Side-chain swaps in an antibody Fv against centromere protein S

This site on isoform 3 of centromere protein S poses a problem of mixed chemistry. Its largely helical surface sets small and hydrophobic side chains among charged ones, so a binder must cover nonpolar patches without stranding charges away from water or a partner.

Target sequence: MEEEAETEEQQRFSYQQRLKAAVHYTVGCLCEEVALDKEMQFSKQTIAAISELTFRQCENFAKDLEMFASICRKRQE

Starting Fv: VH: QVQLVQSGAEVKKPGASVKVSCKASGYTIGRYDHNWMRQAPGQGLEWMGWIDTEEGKITYADKFQGRVTFTLDTSISTAYMELSRLRSDDTAVYYCARMRNFDNILEYWGQGTLVTVSS VL: DVVMTQSPLSLPVTLGQPASISCRSSQSLLDSNGLLRLHWYLQKPGQSPQLLIYLASNRYSGVPDRFSGSGSGTDFTLKISRVEAEDVGVYYCMQAVQTPFTFGQGTKLEIK

Co-folded model of the target and the binder:
Amino acid sequence: MEEEAETEEQQRFSYQQRLKAAVHYTVGCLCEEVALDKEMQFSKQTIAAISELTFRQCENFAKDLEMFASICRKRQE
Amino acid sequence: QVQLVQSGAEVKKPGASVKVSCKASGYTIGRYDHNWMRQAPGQGLEWMGWIDTEEGKITYADKFQGRVTFTLDTSISTAYMELSRLRSDDTAVYYCARMRNFDNILEYWGQGTLVTVSS
Amino acid sequence: DVVMTQSPLSLPVTLGQPASISCRSSQSLLDSNGLLRLHWYLQKPGQSPQLLIYLASNRYSGVPDRFSGSGSGTDFTLKISRVEAEDVGVYYCMQAVQTPFTFGQGTKLEIK
């Protein structure tokens, strides 16, 4: 009985790809709503930059939460 | 409600030209890129080109360069594709589609226009 | 030009069974922002194509969760966990990384 299993690295890459794509799509949709409301248009480069910044900030926030959780566990000792 | 309604089927002779219209409703046509595709009977999809509204640039696939013209009339919310010097192998269903500029997805499609080229 | 190759081209499936469609590109579809610009469309009989999956793995709004996409670089897969009668049609992958945008040949899914 043989079956192929994804490595932990492959699973992490796939998850990050889905998150990045979802952030890019969401930022794009929000930018279109703002552009319509303000009668302007965002360039593709601007949307890409906002999306990258958003993704990076979400990652940093998650890392900060992990750091605080680790500190809380140590305090119980 | 976003909608793309294309002109009706056409029958043409070799050497003639055809102009397919794609009327947009539910959005401002000039704010989005529009792509044209075709599908020969029983075959797959083929990209013909696009109007890039961000830079006002029109890109034609090399195969159609010199024979196809895309235009956009914002006053009547209509995109046009004109194909000249028609050959029998240009018989296909022609589609227009609105593309999302930042991820290049073809989100909304017209219903298709059959163009038949025969003697 | 980026060549897109689908397999199989014909896929008869029993209702309720899983289905899997492969799409391979002649070059990487990873863009400069780290996004895989590979989209999946379904053309149901007598209809225009409709978007199913964008950026390799994200379901478009209203698409059932039995559809999933995966892949990396040049190898991509669309899976249907349990095929339903409404899933009949031709499935196309499309690369959107560079012009001319190109489609796979299509995979015709039929209920047997």

All structures here are computer models, and all outcomes are predicted from them rather than measured. Binder residues are marked HC (heavy chain) or LC (light chain) and numbered sequentially along each chain; unmarked residues are the target's. Each variant is built on and compared with the current lead, initially the starting Fv.

Q: LC Leu35 rests against the target's Lys20, Ala21 and His24. Assume LC Leu35→Tyr is introduced. Is binding predicted to drop?

A: Yes, it is predicted to drop. The variant has no reliable modelled placement, so contacts cannot explain why. A compact aliphatic side chain may suit this helix face better than a ring.

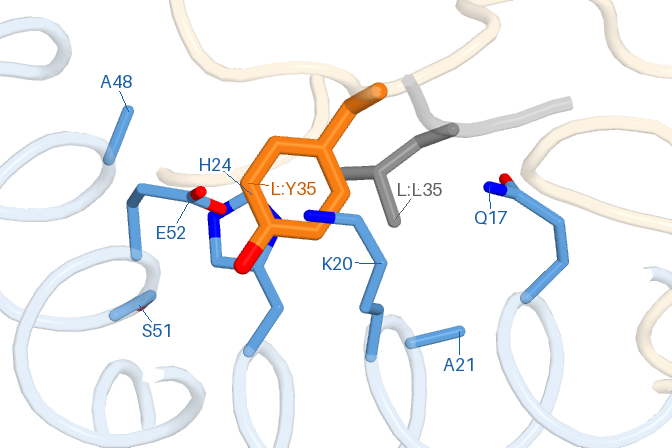
LC Leu35→Tyr near Lys20, Ala21 and His24, with the old side chain gray, the new one orange and target residues blue. The close-ups each come from a single predicted structure, whose polar contacts are dashed; the description keeps to bonds found in a majority of the models.

Q: HC Asp33 forms a salt bridge with Lys44, and HC Arg100 lies against Tyr25. Does HC Asp33→Trp + HC Arg100→Lys make a better or a worse binder?

A: Neither; predicted binding stays comparable. HC Trp33 leans on Lys44, HC Lys100 keeps Tyr25, and HC Asn104 gains a hydrogen bond to Lys44. The new contacts may offset the lost salt bridge.

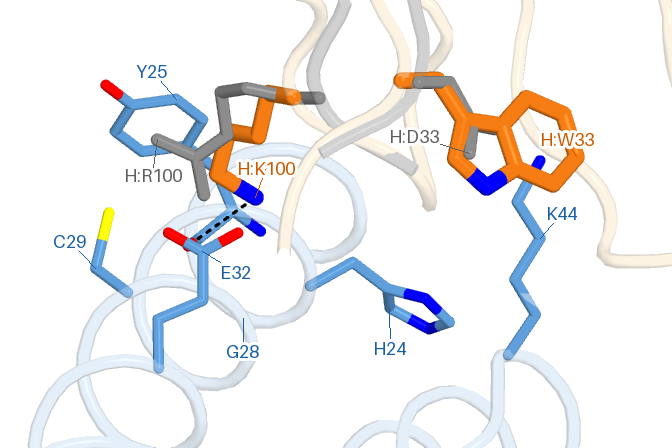
HC Asp33→Trp + HC Arg100→Lys with Tyr25, Glu32 and Lys44.

Q: HC Asn101 touches Lys44. Would HC Asn101→Ser damage the interface?

A: No, binding is expected to hold. Serine still touches Lys44, suggesting that the amide is dispensable.

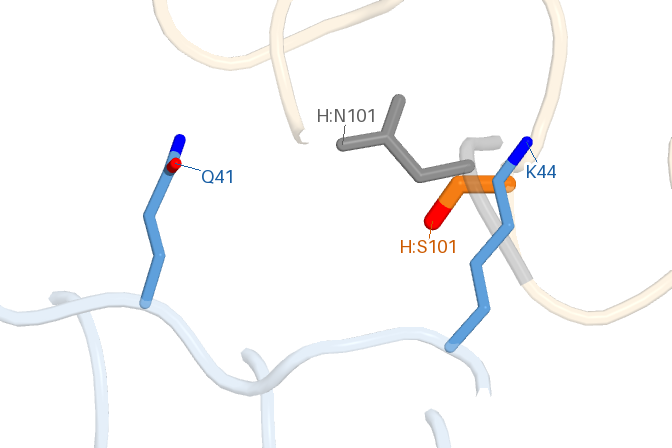
HC Asn101→Ser beside Gln41 and Lys44.

Q: HC Arg31 hydrogen-bonds to the backbones of Ala35 and Met40 and, through its own backbone, to Gln41. HC Ile105 grazes Tyr25. Does HC Arg31→Asn + HC Ile105→Leu weaken or strengthen binding?

A: It weakens predicted binding, and the modelled arrangement is uncertain. Asparagine may be too short to reach the target backbone as arginine does, though neither swap is tested alone.

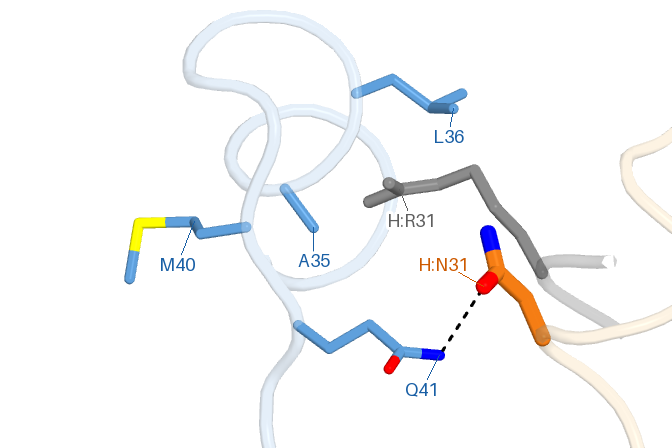
HC Arg31→Asn with Ala35, Leu36, Met40 and Gln41.

Q: HC Asn101 meets Lys44, while the backbone of LC Asn33 hydrogen-bonds to Lys20. Suppose HC Asn101→Phe + LC Asn33→Leu is introduced. Is binding predicted to fall?

A: No, it is predicted to stay level. HC Phe101 contacts Lys44 and Ile47, and LC Leu33 keeps the backbone bond while reaching Ala48. HC Phe102 loses Glu32 and Ile47, however, so gains and losses may cancel.

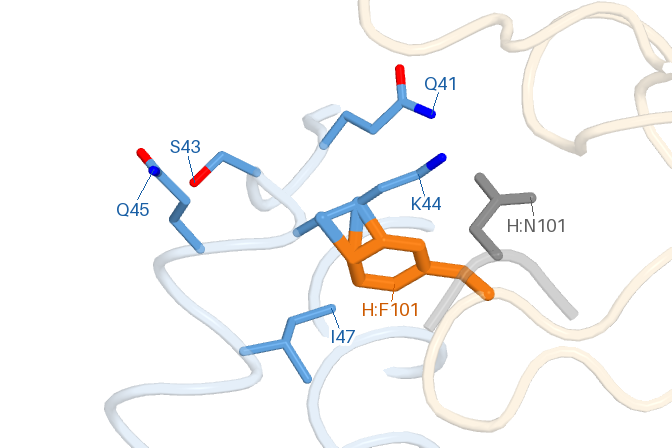
HC Asn101→Phe near Lys44 and Ile47.

Q: LC Leu35 covers Lys20, Ala21 and His24. Would you judge the binder better or worse with LC Leu35→Glu?

A: Worse, by prediction, with no dependable structure to inspect. Despite the nearby Lys20, a carboxylate probably pays too much for shedding water where leucine supplies nonpolar packing.

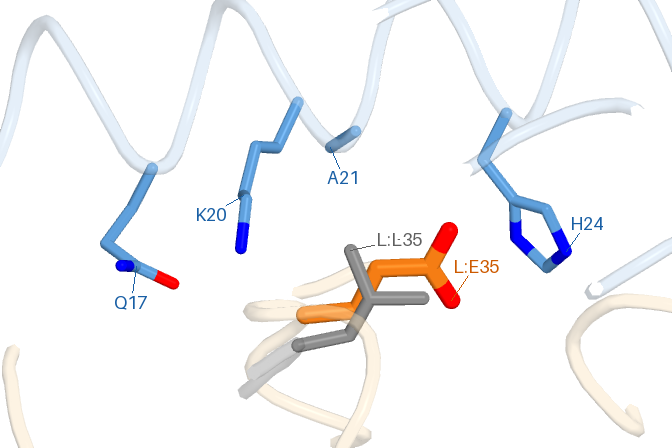
LC Leu35→Glu with Gln17, Lys20, Ala21 and His24.

Q: HC Asn101 sits against Lys44. Can you tell whether HC Asn101→Leu harms the interface?

A: Predicted binding likely holds. Leucine contacts Ile47 instead, and HC Phe102 loses Glu32. This position seems to accept extra hydrophobic bulk without profiting from it.

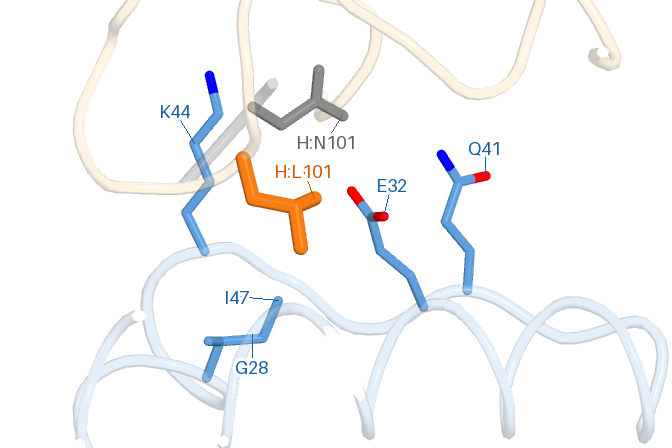
HC Asn101→Leu with Glu32, Lys44 and Ile47.

Q: LC Asn33 bonds to Lys20 through its backbone, and LC Tyr60 only brushes Tyr25. Does LC Asn33→Tyr + LC Tyr60→Phe weaken or strengthen binding?

A: Neither; computed binding is steady. LC Tyr33 retains the bond and meets Ala48, while LC Phe60 makes no lasting target contact. A backbone bond can survive a change of side chain, which may explain the tolerance.

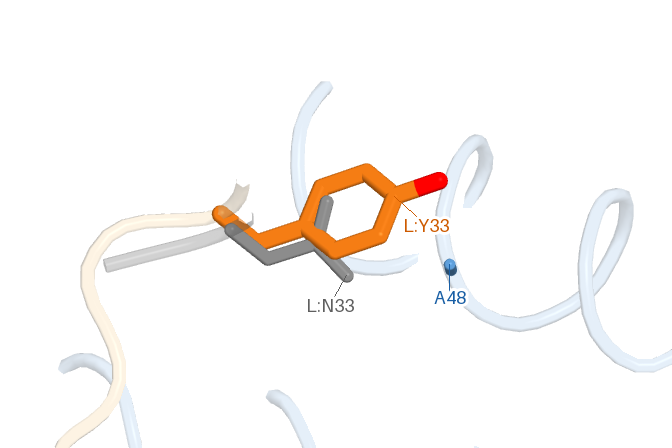
LC Asn33→Tyr beside Ala48.

Q: LC Leu36 makes only glancing contact with Gln17. Assume LC Leu36→Arg is made. Is binding predicted to drop?

A: Yes, a drop is predicted. The variant cannot be placed with confidence, and the faint original contact explains little. Repulsion from nearby Arg18 is one possibility.

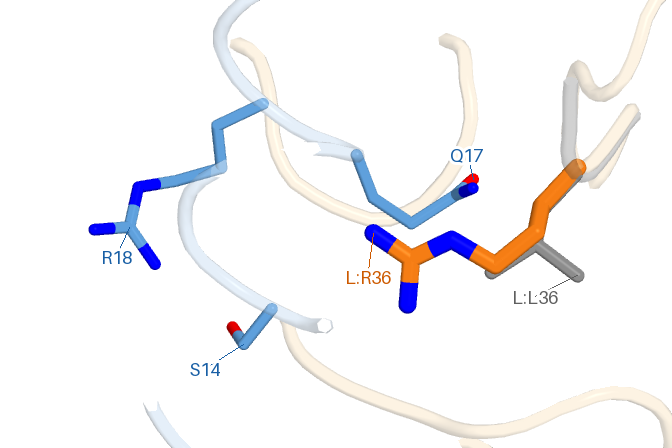
LC Leu36→Arg laid onto the earlier design's pose, with Ser14, Gln17 and Arg18.

Q: LC Ser57 lies against Arg18. Does LC Ser57→Gln give a better or a worse binder?

A: A better predicted binder, which becomes the current lead. Glutamine keeps Arg18 and adds a hydrogen bond to Ser14, probably thanks to its longer reach. LC Asn33 also gains a bond to the Ala48 backbone.

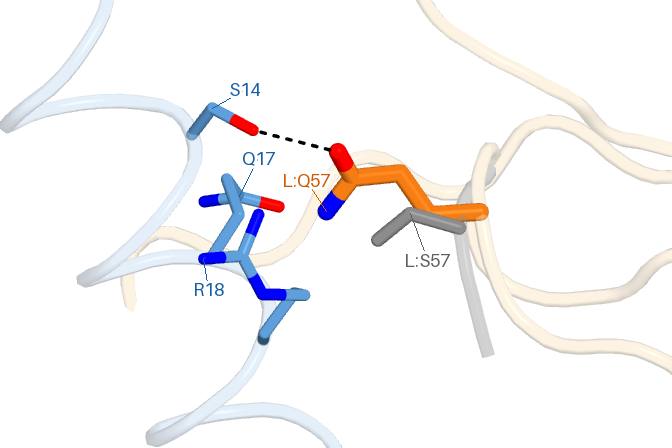
LC Ser57→Gln with Ser14, Gln17 and Arg18.

Q: HC Gly30 skims Gln41. HC Phe102 contacts Tyr25, Gly28, Cys29, Glu32 and Ile47, and its backbone bonds to His24. Would HC Gly30→Ala + HC Phe102→Asp damage the interface?

A: Yes, binding is expected to suffer. HC Ala30 has no consistent contact, and HC Asp102 keeps only Ile47 and the His24 bond. Trading broad ring packing for a negative charge near Glu32 is the likelier cause, although the swaps are not separated.

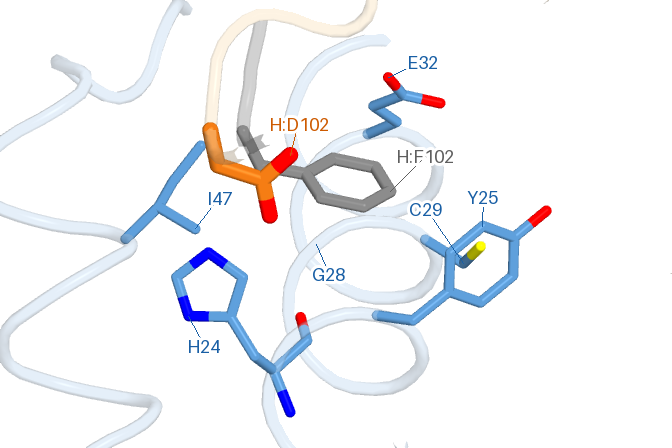
HC Phe102→Asp among Tyr25, Gly28, Cys29, Glu32 and Ile47.

Q: HC Phe102 fills that same patch around Gly28, and LC Asn58 scarcely reaches Ala21. Does HC Phe102→Pro + LC Asn58→Ile weaken or strengthen binding?

A: It weakens modelled binding. LC Ile58 contacts Arg18 and Ala21, but HC Pro102 meets only Ile47 and Ala48, without the His24 bond. Losing the aromatic ring and constraining the loop plausibly hurts, though the LC swap may contribute.

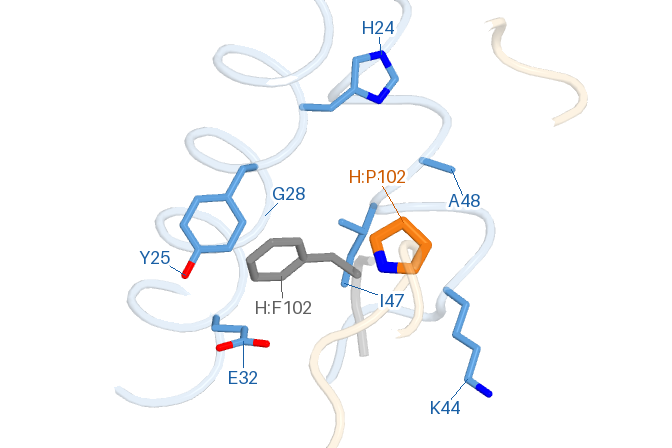
HC Phe102→Pro with His24, Gly28, Ile47 and Ala48.

Q: LC Tyr54, a framework residue, lightly touches Tyr25. Suppose LC Tyr54→Arg is introduced. Is binding predicted to fall?

A: Yes, it is predicted to fall. Arginine lies against Tyr25 and hydrogen-bonds to it, but the binder shifts and HC Arg31 loses Ala35, Leu36 and Met40. The local gain appears to cost a distant anchor.

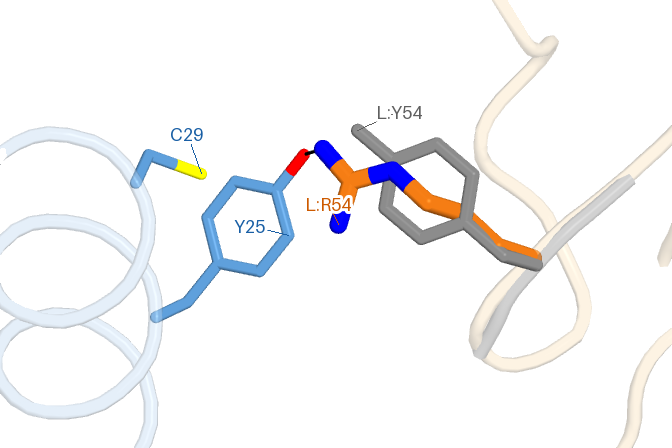
LC Tyr54→Arg near Tyr25 and Cys29, with the old binder laid onto the new pose.

Q: HC Arg100 rests on Tyr25, and HC Asn101 on Lys44. Is the binder better or worse with HC Arg100→Lys + HC Asn101→Gly?

A: It is predicted to be better, and both swaps join LC Gln57 in the current lead. HC Lys100 keeps Tyr25 and forms a salt bridge with Glu32. HC Gly101 hardly touches Lys44, which gains a salt bridge with HC Asp52. Glycine may give these charges room to pair, but neither swap can be credited alone.

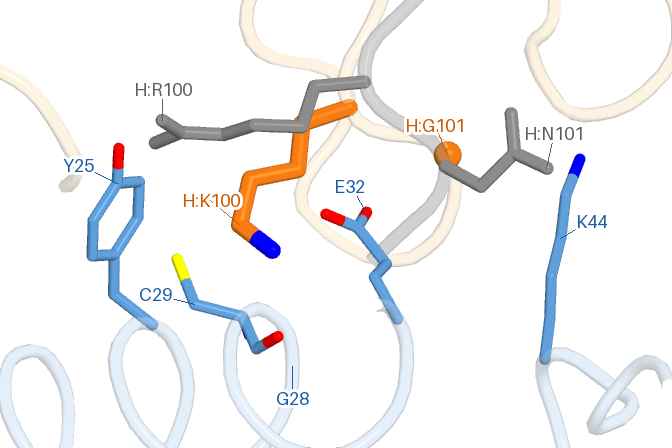
HC Arg100→Lys + HC Asn101→Gly with Tyr25, Glu32 and Lys44.

Q: LC Leu35 covers Lys20, Ala21 and His24, and LC Leu36 now contacts Phe13 and Gln17. Would LC Leu35→Tyr + LC Leu36→Ile harm the interface?

A: Yes, predicted binding suffers. LC Tyr35 keeps the same partners, but LC Ile36 loses Phe13, and LC Gly34 loses its backbone bond to Gln17. The loop may sit less well, consistent with the earlier tyrosine variant, though either swap could contribute.

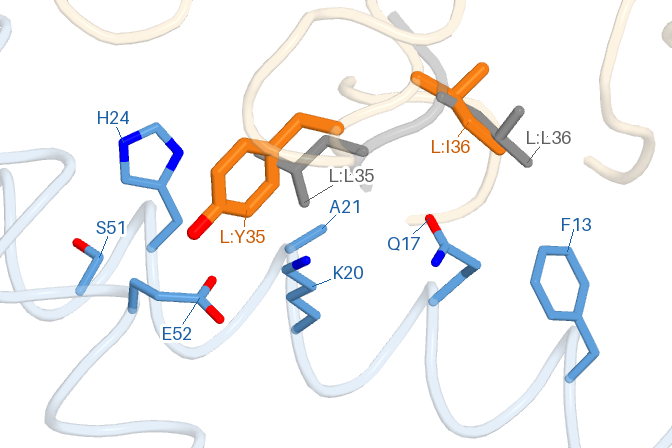
LC Leu35→Tyr + LC Leu36→Ile with Phe13, Gln17, Lys20, Ala21 and His24.

Q: HC Asp33 pairs with the charge of Lys44. Does HC Asp33→Leu weaken or strengthen binding?

A: It weakens computed binding. Leucine only grazes Lys44, and the HC Asp52 salt bridge disappears too. The earlier tryptophan variant, with a second swap and a different lead, offers Lys44 substitute packing; leucine seems to compensate less.

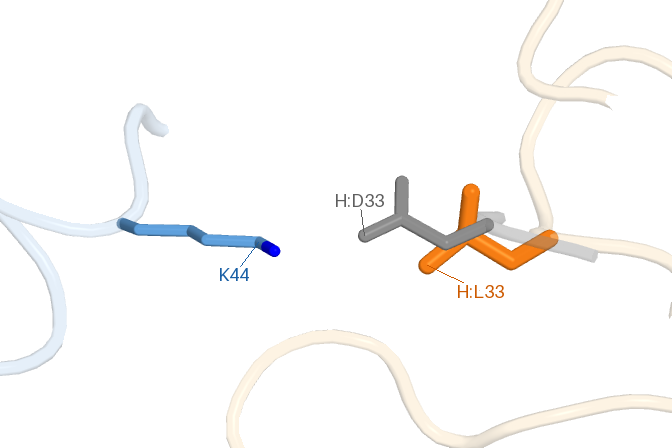
HC Asp33→Leu beside Lys44.

Q: HC Asp33 bridges to Lys44, and LC Leu55 sits on Ala21. Assume HC Asp33→Leu + LC Leu55→Pro is introduced. Is binding predicted to drop?

A: Yes, a large drop is predicted, and no trustworthy pose emerges. The HC swap alone costs less, so proline probably adds damage by removing packing on Ala21 or distorting its own loop.

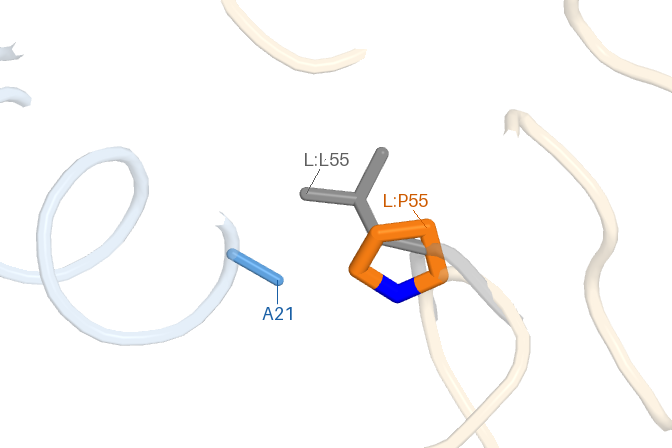
LC Leu55→Pro beside Ala21.

Q: HC Asp103 has marginal contact with His24 and Tyr25. Does HC Asp103→Ile make a better or a worse binder?

A: A better one, by prediction, and it becomes the current lead. Isoleucine only brushes Tyr25, so its own contacts do not explain the gain. Neighbouring HC Phe102 regains Tyr25 and Glu32, suggesting that the swap helps seat that ring.

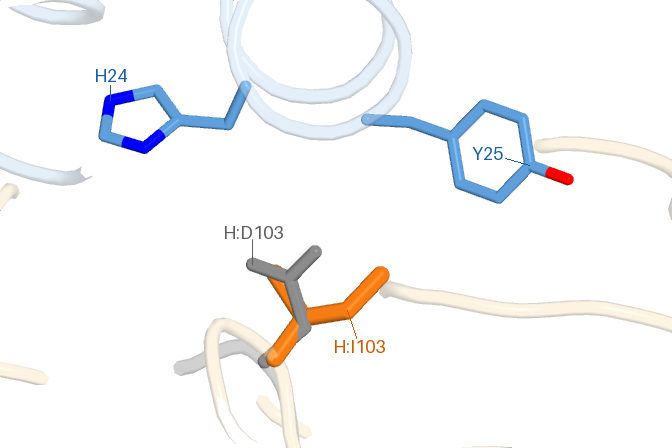
HC Asp103→Ile with His24 and Tyr25.

The best design overall carries LC Ser57→Gln + HC Arg100→Lys + HC Asn101→Gly + HC Asp103→Ile. It is predicted to bind far better than the start, and its interface is modelled with confidence.

Final Fv: VH: QVQLVQSGAEVKKPGASVKVSCKASGYTIGRYDHNWMRQAPGQGLEWMGWIDTEEGKITYADKFQGRVTFTLDTSISTAYMELSRLRSDDTAVYYCARMKGFINILEYWGQGTLVTVSS VL: DVVMTQSPLSLPVTLGQPASISCRSSQSLLDSNGLLRLHWYLQKPGQSPQLLIYLAQNRYSGVPDRFSGSGSGTDFTLKISRVEAEDVGVYYCMQAVQTPFTFGQGTKLEIK

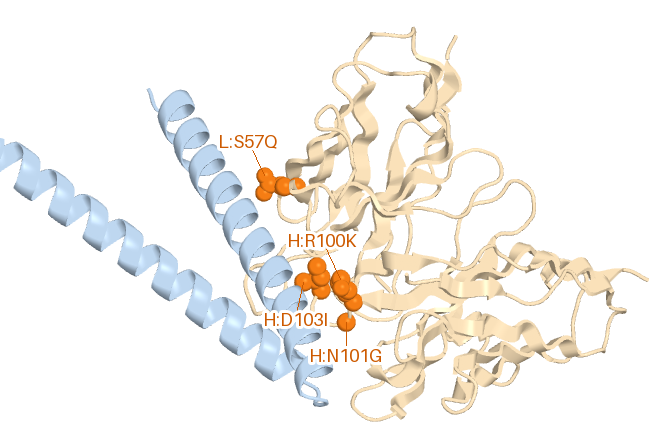
The whole final complex, with the target pale blue, the binder pale orange and side chains that differ from the start as orange spheres.

Against this target, the predictions favor an aromatic ring at HC 102, spread over Tyr25, Gly28, Glu32 and Ile47, and leucines at LC 35 and LC 55 around Ala21. Around that packing they favor matched charges, with HC Asp33 and HC Asp52 facing Lys44 and HC Lys100, accompanied by HC Gly101, facing Glu32. Long polar side chains appear to secure the edges, as HC Arg31 reaches the Met40 backbone and LC Gln57 reaches Ser14. Isoleucine is preferred to aspartate at HC 103, while HC 101 and LC 33 tolerate varied side chains.

The predictions disfavor tyrosine or glutamate at LC 35, arginine at LC 36 or LC 54, leucine at HC 33 and proline at LC 55. Replacing HC Phe102 or HC Arg31 also looks costly, though that evidence comes from paired swaps.